Reading a nanobody interface on glutathione S-transferase

The target is a glutathione S-transferase from Methylobacteriaceae, and the binder is a nanobody, numbered sequentially rather than by an antibody scheme.

Target sequence: MITVFHAPRTRSLRVLWMLEEMGLPYEVRLVDFPRHRSDAEFMRLNPAGSIPVLRDGDVVISESTAIIEYLVARYGPTSLAPQPSETAYPSYLQYFHFGEASLAGPMTVVAHCWFMGPEDQRENAGVEAARTIFRARLPAIQSRLEEHDYLAGSAFTAADVSVVYALGLGQALRAVETYAPVIQDYLARCRARPGFQRALLK

Starting binder: QVQLVETGGGLVQPGGSLKLSCAASGSIFSRYFMGWYRQAPGKQRELVATMFTDGSTESEDSVKGRFTISRDNAKNTVYLQMNSLKPEDTAVYYCNAIDVRNIFADYWGQGTQVTVSS

Structure prediction before any mutation:
């Protein structure tokens, strides 16, 4: 049985979405973000205290993108992850990691200050630097989407699962008020998927 | 922003039927996905039925076969048809819309009371 330790609107949304797109059965264990670090059971599963955590029998794994790679390797193959021999694989790999390393990473700084830091430090120079970094990386997304419907090419993949979540953070944490039209249309296409909508309701 | 108004609640006997309406102040069609939730006194709010942006629907197991969600796009209205009502269906029913363009913003109506008692 696959169990996801989940809090609404956190990176665990990527994992739930991927499970829905793959049609895999799972259960959800809700954790109380940001107070989950006081949960001794959760901290034993992941001493780093980050969300998500996935349990699959004896396997316990954190890091939303690593969890997705685990699901693909364990329960695939799936059209949601190009094989290394496919033409789409380098772009798939690049954007899969871009969503976490280049986009969600800087937004974690903003989220920390907003939800876990002192109230008088919700906005500070570090928060604005993180937003500036996020915005500076958007041309890579925009340029790709001007030529392709999805980040790995013509088909939806886990690269989109990774990046769509991060773009949501960018808007929620005020790095961007409104994305360029091509990005807005892309977000609408991805979020219209029933798998996304089921995951968001968990 | 969208504003949501629920109507159609009331008192009904067990086995009876009600149709709830959720009128939206703007177009909800392809931009929002919609749900009906309910909250009984002292209980957590729970999802009852979902209308996805593509028009497909799902009802939760507790009400499957009895409750049906539907929509009228011209009226910007989502409905919940409730049949074979039971006392455990007594709750305040809320409609909810989540904007696919900003998933961290969702909108709730004020709710409508449904009471199932003899």
């Amino acid at each position: 049985m696959i169990t996801v330790f989940h809090a609404p609107r956190t990176r665990s949304l990527r994992v739930l979405w991927m499970l829905e797109e793959m049609g895999l059965p799972y259960e959800v264990r809700l954790v109380d973000f940001p107070r989950h670090r006081s949960d001794a059971e959760f901290m034993r599963l992941n001493p780093a205290g980050s969300i998500p955590v996935l349990r699959d029998g004896d396997v316990v794994i954190s890091e939303s993108t690593a969890i997705i790679e685990y699901l693909v390797a364990r329960y695939g193959p799936t059209s949601l992850a190009p094989q290394p021999s496919e033409t789409a694989y380098p772009s798939y790999l690049q954007y899969f990691h871009f969503g976490e390393a280049s986009l969600a990473g800087p937004m974690t700084v903003v989220a920390h200050c907003w939800f876990m830091g002192p109230e008088d430090q919700r906005e500070n120079a570090g928060v604005e630097a993180a937003r500036t970094i996020f915005r500076a990386r958007l041309p890579a997304i925009q340029s790709r989407l001007e030529e392709h419907d999805y980040l790995a090419g013509s088909a939806f993949t886990a690269a989109d699962v990774s990046v769509v979540y991060a773009l949501g953070l960018g808007q929620a944490l005020r790095a961007v008020e409104t994305y360029a039209p091509v990005i807005q249309d892309y977000l609408a296409r991805c979020r219209a998927r029933p798998g996304f909508q089921r995951a968001l309701l968990k | 922003q969208v504003q949501l108004v629920e109507t159609g609640g009331g008192l009904v006997q067990p086995g009876g039927s009600l149709k709830l309406s959720c009128a939206a102040s703007g177009s909800i069609f392809s931009r929002y996905f919609m749900g009906w939730y309910r909250q009984a006194p002292g209980k957590q709010r729970e999802l009852v039925a979902t209308m996805f942006t593509d028009g497909s629907t799902e009802s939760e197991d507790s009400v499957k076969g009895r409750f049906t969600i539907s929509r009228d796009n011209a009226k910007n209205t989502v409905y919940l048809q409730m049949n074979s009502l039971k006392p455990e269906d007594t709750a305040v029913y809320y409609c909810n819309a989540i904007d696919v363009r900003n998933i961290f913003a969702d909108y709730w109506g004020q709710g409508t009371q449904v009471t199932v008692s003899s």

The binder sits against a helix near the target's C-terminus. Its F33, L47, T50, F52 and I98 cover target Q197, R198, L200 and L201, while its T53 hydrogen-bonds to Q197 and its E58 forms a salt bridge with R198. CDR3 makes backbone hydrogen bonds to target R9 and R191 and lays F104 against a second helix, around G168.

All structures and binding changes here are computed, and none has been checked by measurement. Each mutant is built on, and compared with, the best design so far, called the template.

Binder F52 in CDR2 rests on target Q197 and R198, and N102 in CDR3 grazes R191. What do F52->W and N102->Y do together?

Prediction: The pair sharply diminishes binding, and no reliable pose emerges. Tryptophan may be too bulky against the helix, though the tyrosine could equally be responsible. The template stays.

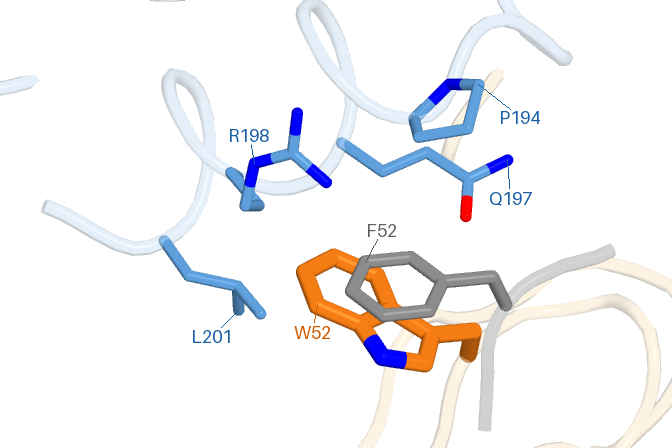
F52->W beside target P194, Q197, R198 and L201, with the old side chain gray, the new one orange and target residues blue. Here and below, any dashes link polar atoms that lie close in one sampled model; only those that persist from model to model count as bonds in the text.

Binder I98 in CDR3 lies against target L200. What follows from I98->L?

Prediction: Binding falls steeply, with no dependable pose, so isoleucine stays. The two residues are equally large and similarly nonpolar, which points to shape: isoleucine branches at the beta carbon, leucine one carbon farther out.

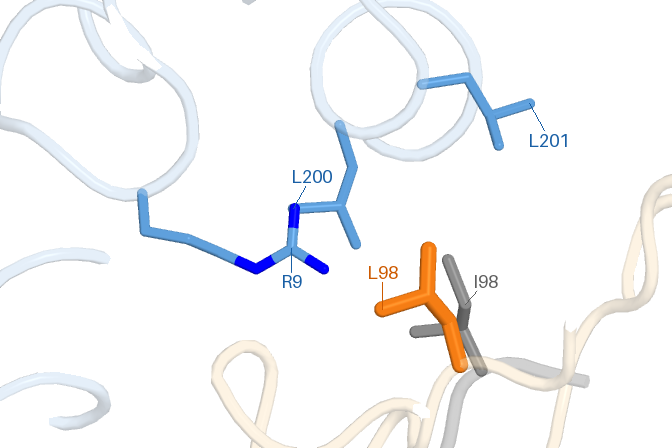
I98->L with target R9, L200 and L201.

Binder F33 in CDR1 covers target Q197, L200 and L201, and F52 meets Q197 and R198. How does a mutant with F33->Q and F52->H fare?

Prediction: Binding is greatly diminished and the binder cannot be confidently placed. Polar replacements probably cover the helix poorly, but their effects cannot be separated. Neither is kept.

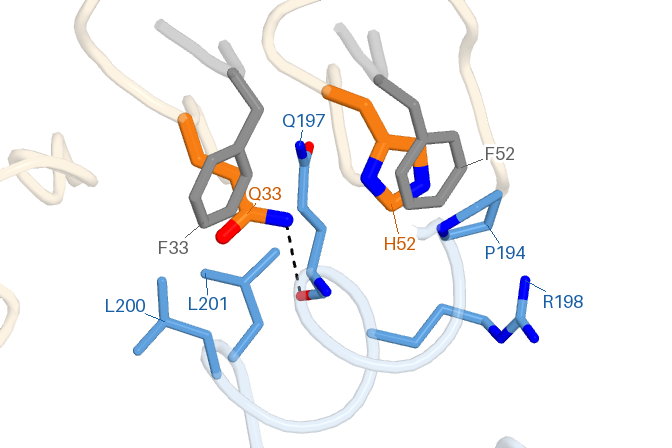
F33->Q and F52->H with target P194, Q197, R198, L200 and L201.

Binder D106 in CDR3 only brushes target R9. What is the effect of D106->Q?

Prediction: The edit boosts binding, and this mutant becomes the template. Glutamine also just brushes R9, and binder V100 loses its backbone hydrogen bond to target R191. The contacts do not explain the gain, especially since aspartate would ordinarily suit a nearby arginine.

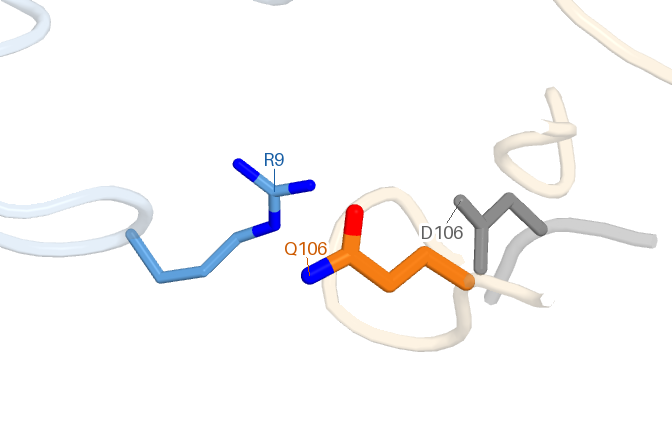
D106->Q with target R9.

Binder F33 now touches target F196, Q197 and L200, while F104 sits on R9, G168, L169 and A172. What happens with F33->Y and F104->E?

Prediction: A large loss of binding is expected, with no credible pose, and both edits are dropped. Each brings polar atoms to a largely nonpolar surface, so either could be costly.

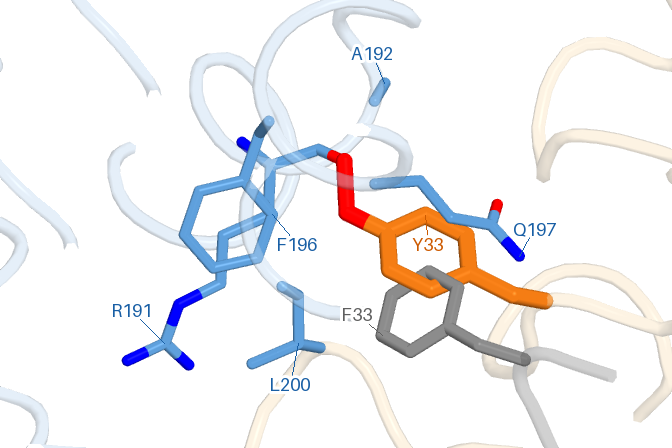
F33->Y with target R191, A192, F196, Q197 and L200.

Binder R101 in CDR3 makes glancing contact with target Q171 and R191. Does R101->W change anything?

Prediction: It diminishes binding, so arginine stays. Tryptophan touches the same residues just as lightly, and binder V100 regains its backbone bond to R191. These contacts leave the loss unexplained, although a large nonpolar ring may be poorly suited to a polar edge.

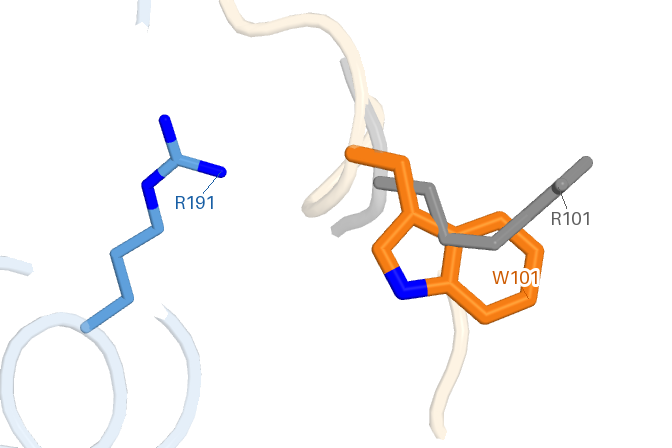
R101->W with target R191.

Binder I98 still contacts target L200. What does I98->L do on the template carrying Q106?

Prediction: Again binding drops sharply and no trustworthy pose appears. The repeat supports a shape requirement at this position, and the template is unchanged.

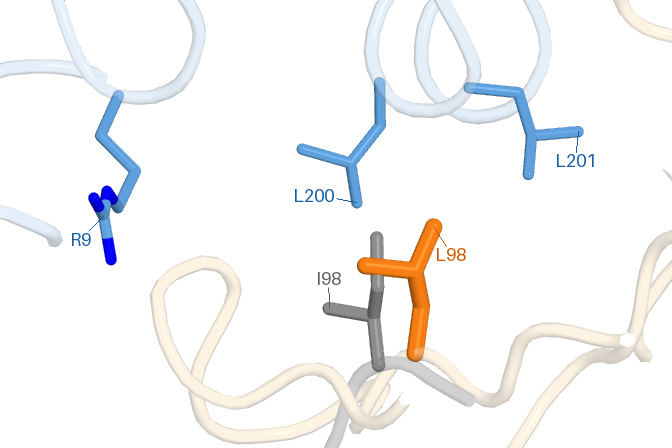
I98->L in the Q106 background, with target R9, L200 and L201.

Binder F104 spans target R9, G168, L169 and A172. How does F104->P affect binding?

Prediction: Proline greatly diminishes it and is discarded. It touches only R9, and the pose shifts. Binder V100 gains contact with target Q197, but I98 leaves L200, Y37 loses a hydrogen bond to the L201 backbone, and E60 loses a salt bridge to K202. A short side chain that constrains the backbone probably cannot reach the second helix and may reshape CDR3.

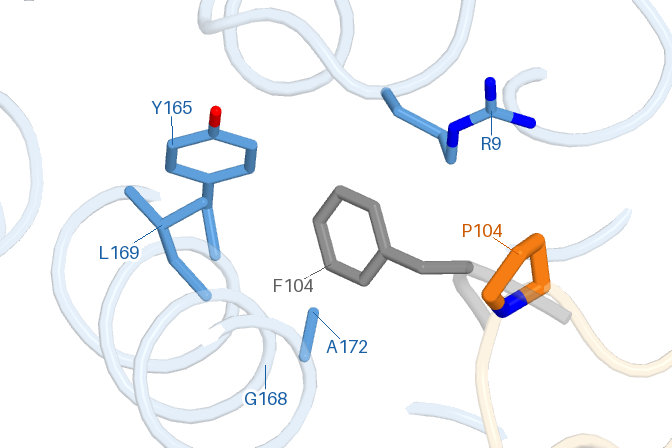
F104->P with target R9, Y165, G168, L169 and A172.

Binder F33 lies on target F196, Q197 and L200. What comes of F33->R alone?

Prediction: Binding is severely diminished, without a convincing pose, and the edit is set aside. Burying a charge against target F196 and L200 is probably expensive.

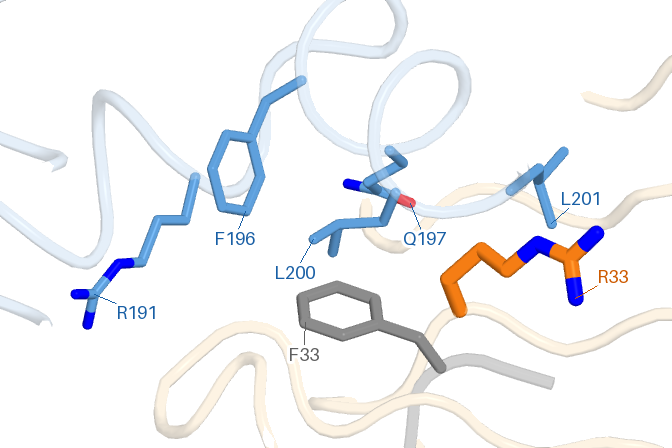
F33->R with target R191, F196, Q197, L200 and L201.

Binder F104 contacts target R9, G168, L169 and A172, and Q106 skims R9. What about F104->M with Q106->N?

Prediction: Together they boost binding, and both enter the template. Methionine rests on A172 alone, and asparagine still skims R9. Binder V100 gains contact with target R191, while the salt bridge from E60 to target K202 disappears. A flexible nonpolar chain may let the loop settle better, but neither edit can be credited separately.

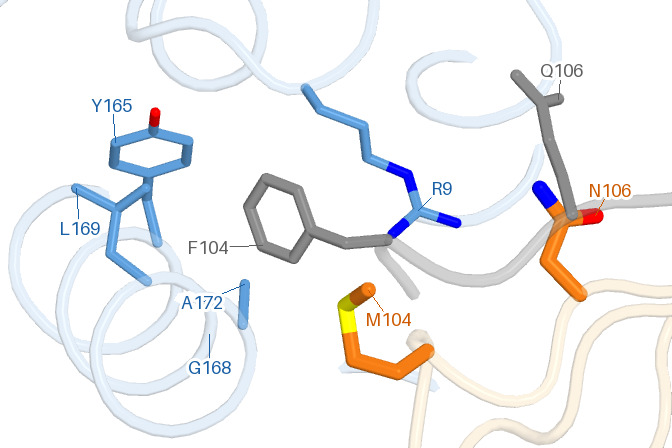
F104->M and Q106->N with target R9, Y165, G168, L169 and A172.

Binder F33 sits on target Q197, L200 and L201, and F52 on P194, Q197 and R198. What results from F33->Y and F52->R?

Prediction: Binding declines drastically, no pose is well supported, and the template stands. The tyrosine hydroxyl may be hard to bury, or the new arginine may repel target R198.

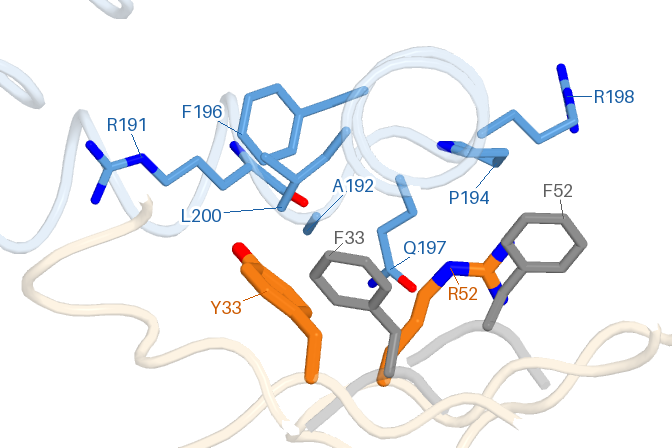
F33->Y and F52->R with target R191, A192, P194, F196, Q197, R198 and L200.

With binder F33 on that same patch of target Q197, L200 and L201, what does F33->L do?

Prediction: Leucine boosts binding and is carried forward, keeping the same partners. Binder M104 gains contact with target R9, while V100 and I103 leave R191 and I103 loses its backbone bond to R9. A smaller side chain that remains nonpolar probably fits the target's leucines more comfortably.

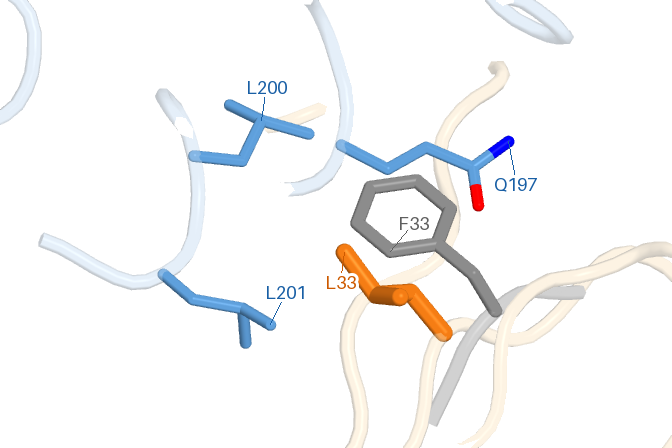
F33->L with target Q197, L200 and L201.

In CDR2, binder T50 touches target L201, and T53 both rests on Q197 and hydrogen-bonds to it. How do T50->S and T53->N compare?

Prediction: Binding is essentially unchanged, and the threonines stay. Serine hardly reaches L201, and asparagine keeps only the backbone bond to Q197. Binder F52 and I98 pick up contact with L201, perhaps compensating, although Y37 leaves it and F52 leaves target P194.

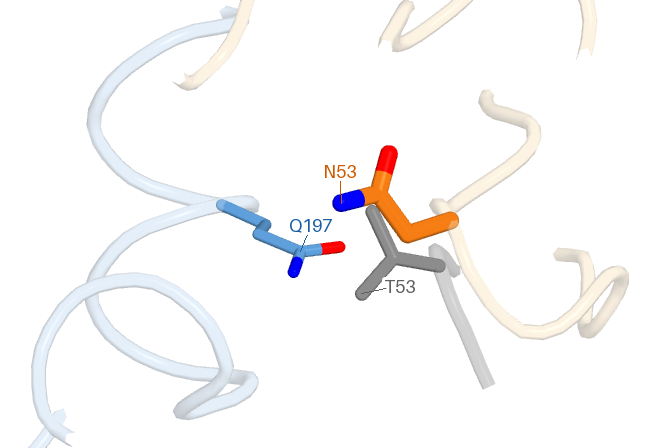
T53->N with target Q197.

Binder L33 covers target Q197, L200 and L201, and E58 pairs with R198. What is expected of L33->W with E58->G?

Prediction: The combination strongly diminishes binding, yields no reliable pose and is dropped. Tryptophan may crowd the helix, and glycine cannot make the salt bridge; either could account for the loss.

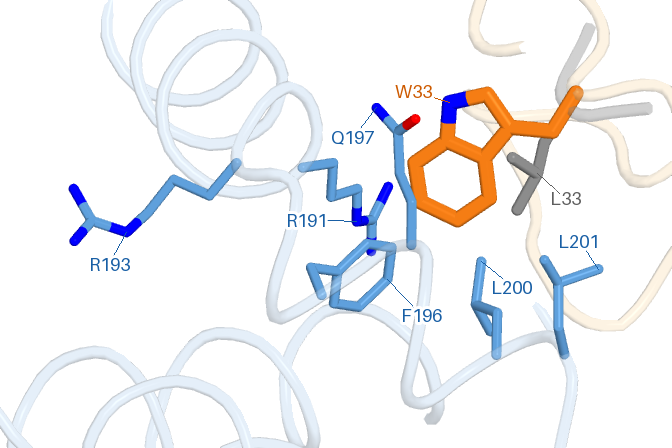
L33->W, laid onto the template's pose, with target R191, R193, F196, Q197, L200 and L201.

Binder L33 has the same target partners, Q197, L200 and L201. What does L33->H do by itself?

Prediction: Binding is much diminished and the placement becomes uncertain, so leucine remains. Histidine is smaller than the original phenylalanine, which suggests that polarity is the trouble here.

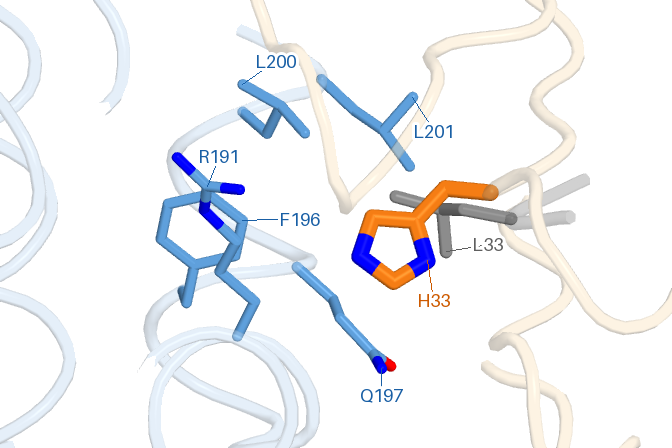
L33->H with target R191, F196, Q197, L200 and L201.

In CDR3, binder N96 lightly touches target L201, and I103 rests on L200. How do N96->K and I103->L fare?

Prediction: This mutant boosts binding and becomes the template. Lysine grazes L200, while leucine now lies against target G168. Glycine leaves room on a helix surface that leucine may fill well, though the lysine's share of the gain is unknown.

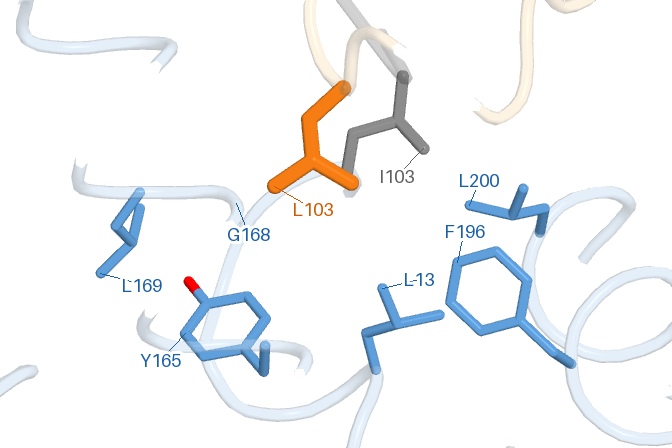
I103->L with target L13, Y165, G168, L169, F196 and L200.

Binder I98 continues to lean on target L200. What does I98->V do?

Prediction: Binding stays about level, and isoleucine is retained. Valine only skims target L200 and L201. Since it shares isoleucine's beta branch and leucine does not, branching may matter more than reach.

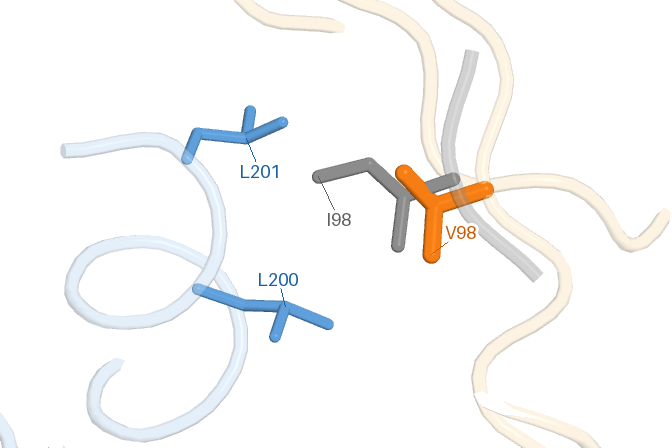
I98->V with target L200 and L201.

The best design carries F33->L, N96->K, I103->L, F104->M and D106->N, the last by way of glutamine. It is predicted to boost binding greatly over the start, with a confidently modelled interface.

Final binder: QVQLVETGGGLVQPGGSLKLSCAASGSIFSRYLMGWYRQAPGKQRELVATMFTDGSTESEDSVKGRFTISRDNAKNTVYLQMNSLKPEDTAVYYCKAIDVRNLMANYWGQGTQVTVSS

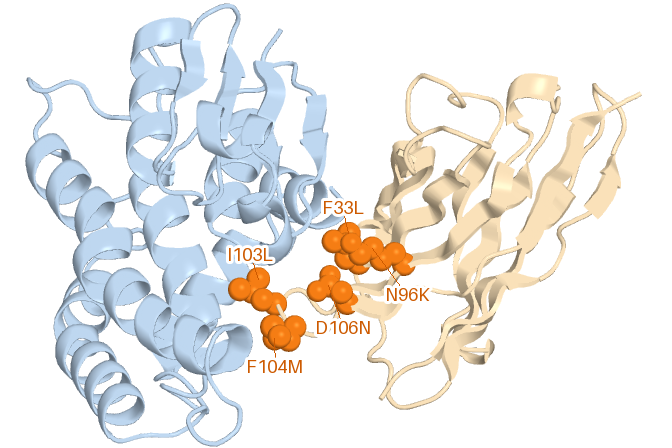
The whole final complex, with the target pale blue, the binder pale orange and side chains that differ from the start as orange spheres.

The predictions favor a binder that covers target Q197, L200 and L201 with closely fitting nonpolar side chains. Binder position 33 does best with leucine, and position 98 with beta-branched isoleucine or valine. Binder Y37, L47, T50 and V100 complete this cover. Around it, F52 rests on target P194, Q197 and R198, T53 hydrogen-bonds to Q197, and E58 pairs with R198, although none of these was tested alone.

Against target G168, A172 and R9, the favored design places leucine at binder 103 and methionine at 104, each introduced alongside another edit. A neutral amide is preferred to aspartate at 106.

The edits to avoid are arginine or histidine at binder 33, leucine at 98, tryptophan at 101 and proline at 104. Glutamine, tyrosine or tryptophan at 33, replacements for F52, glycine at 58, tyrosine at 102 and glutamate at 104 are also suspect, but their predicted losses come only from paired edits.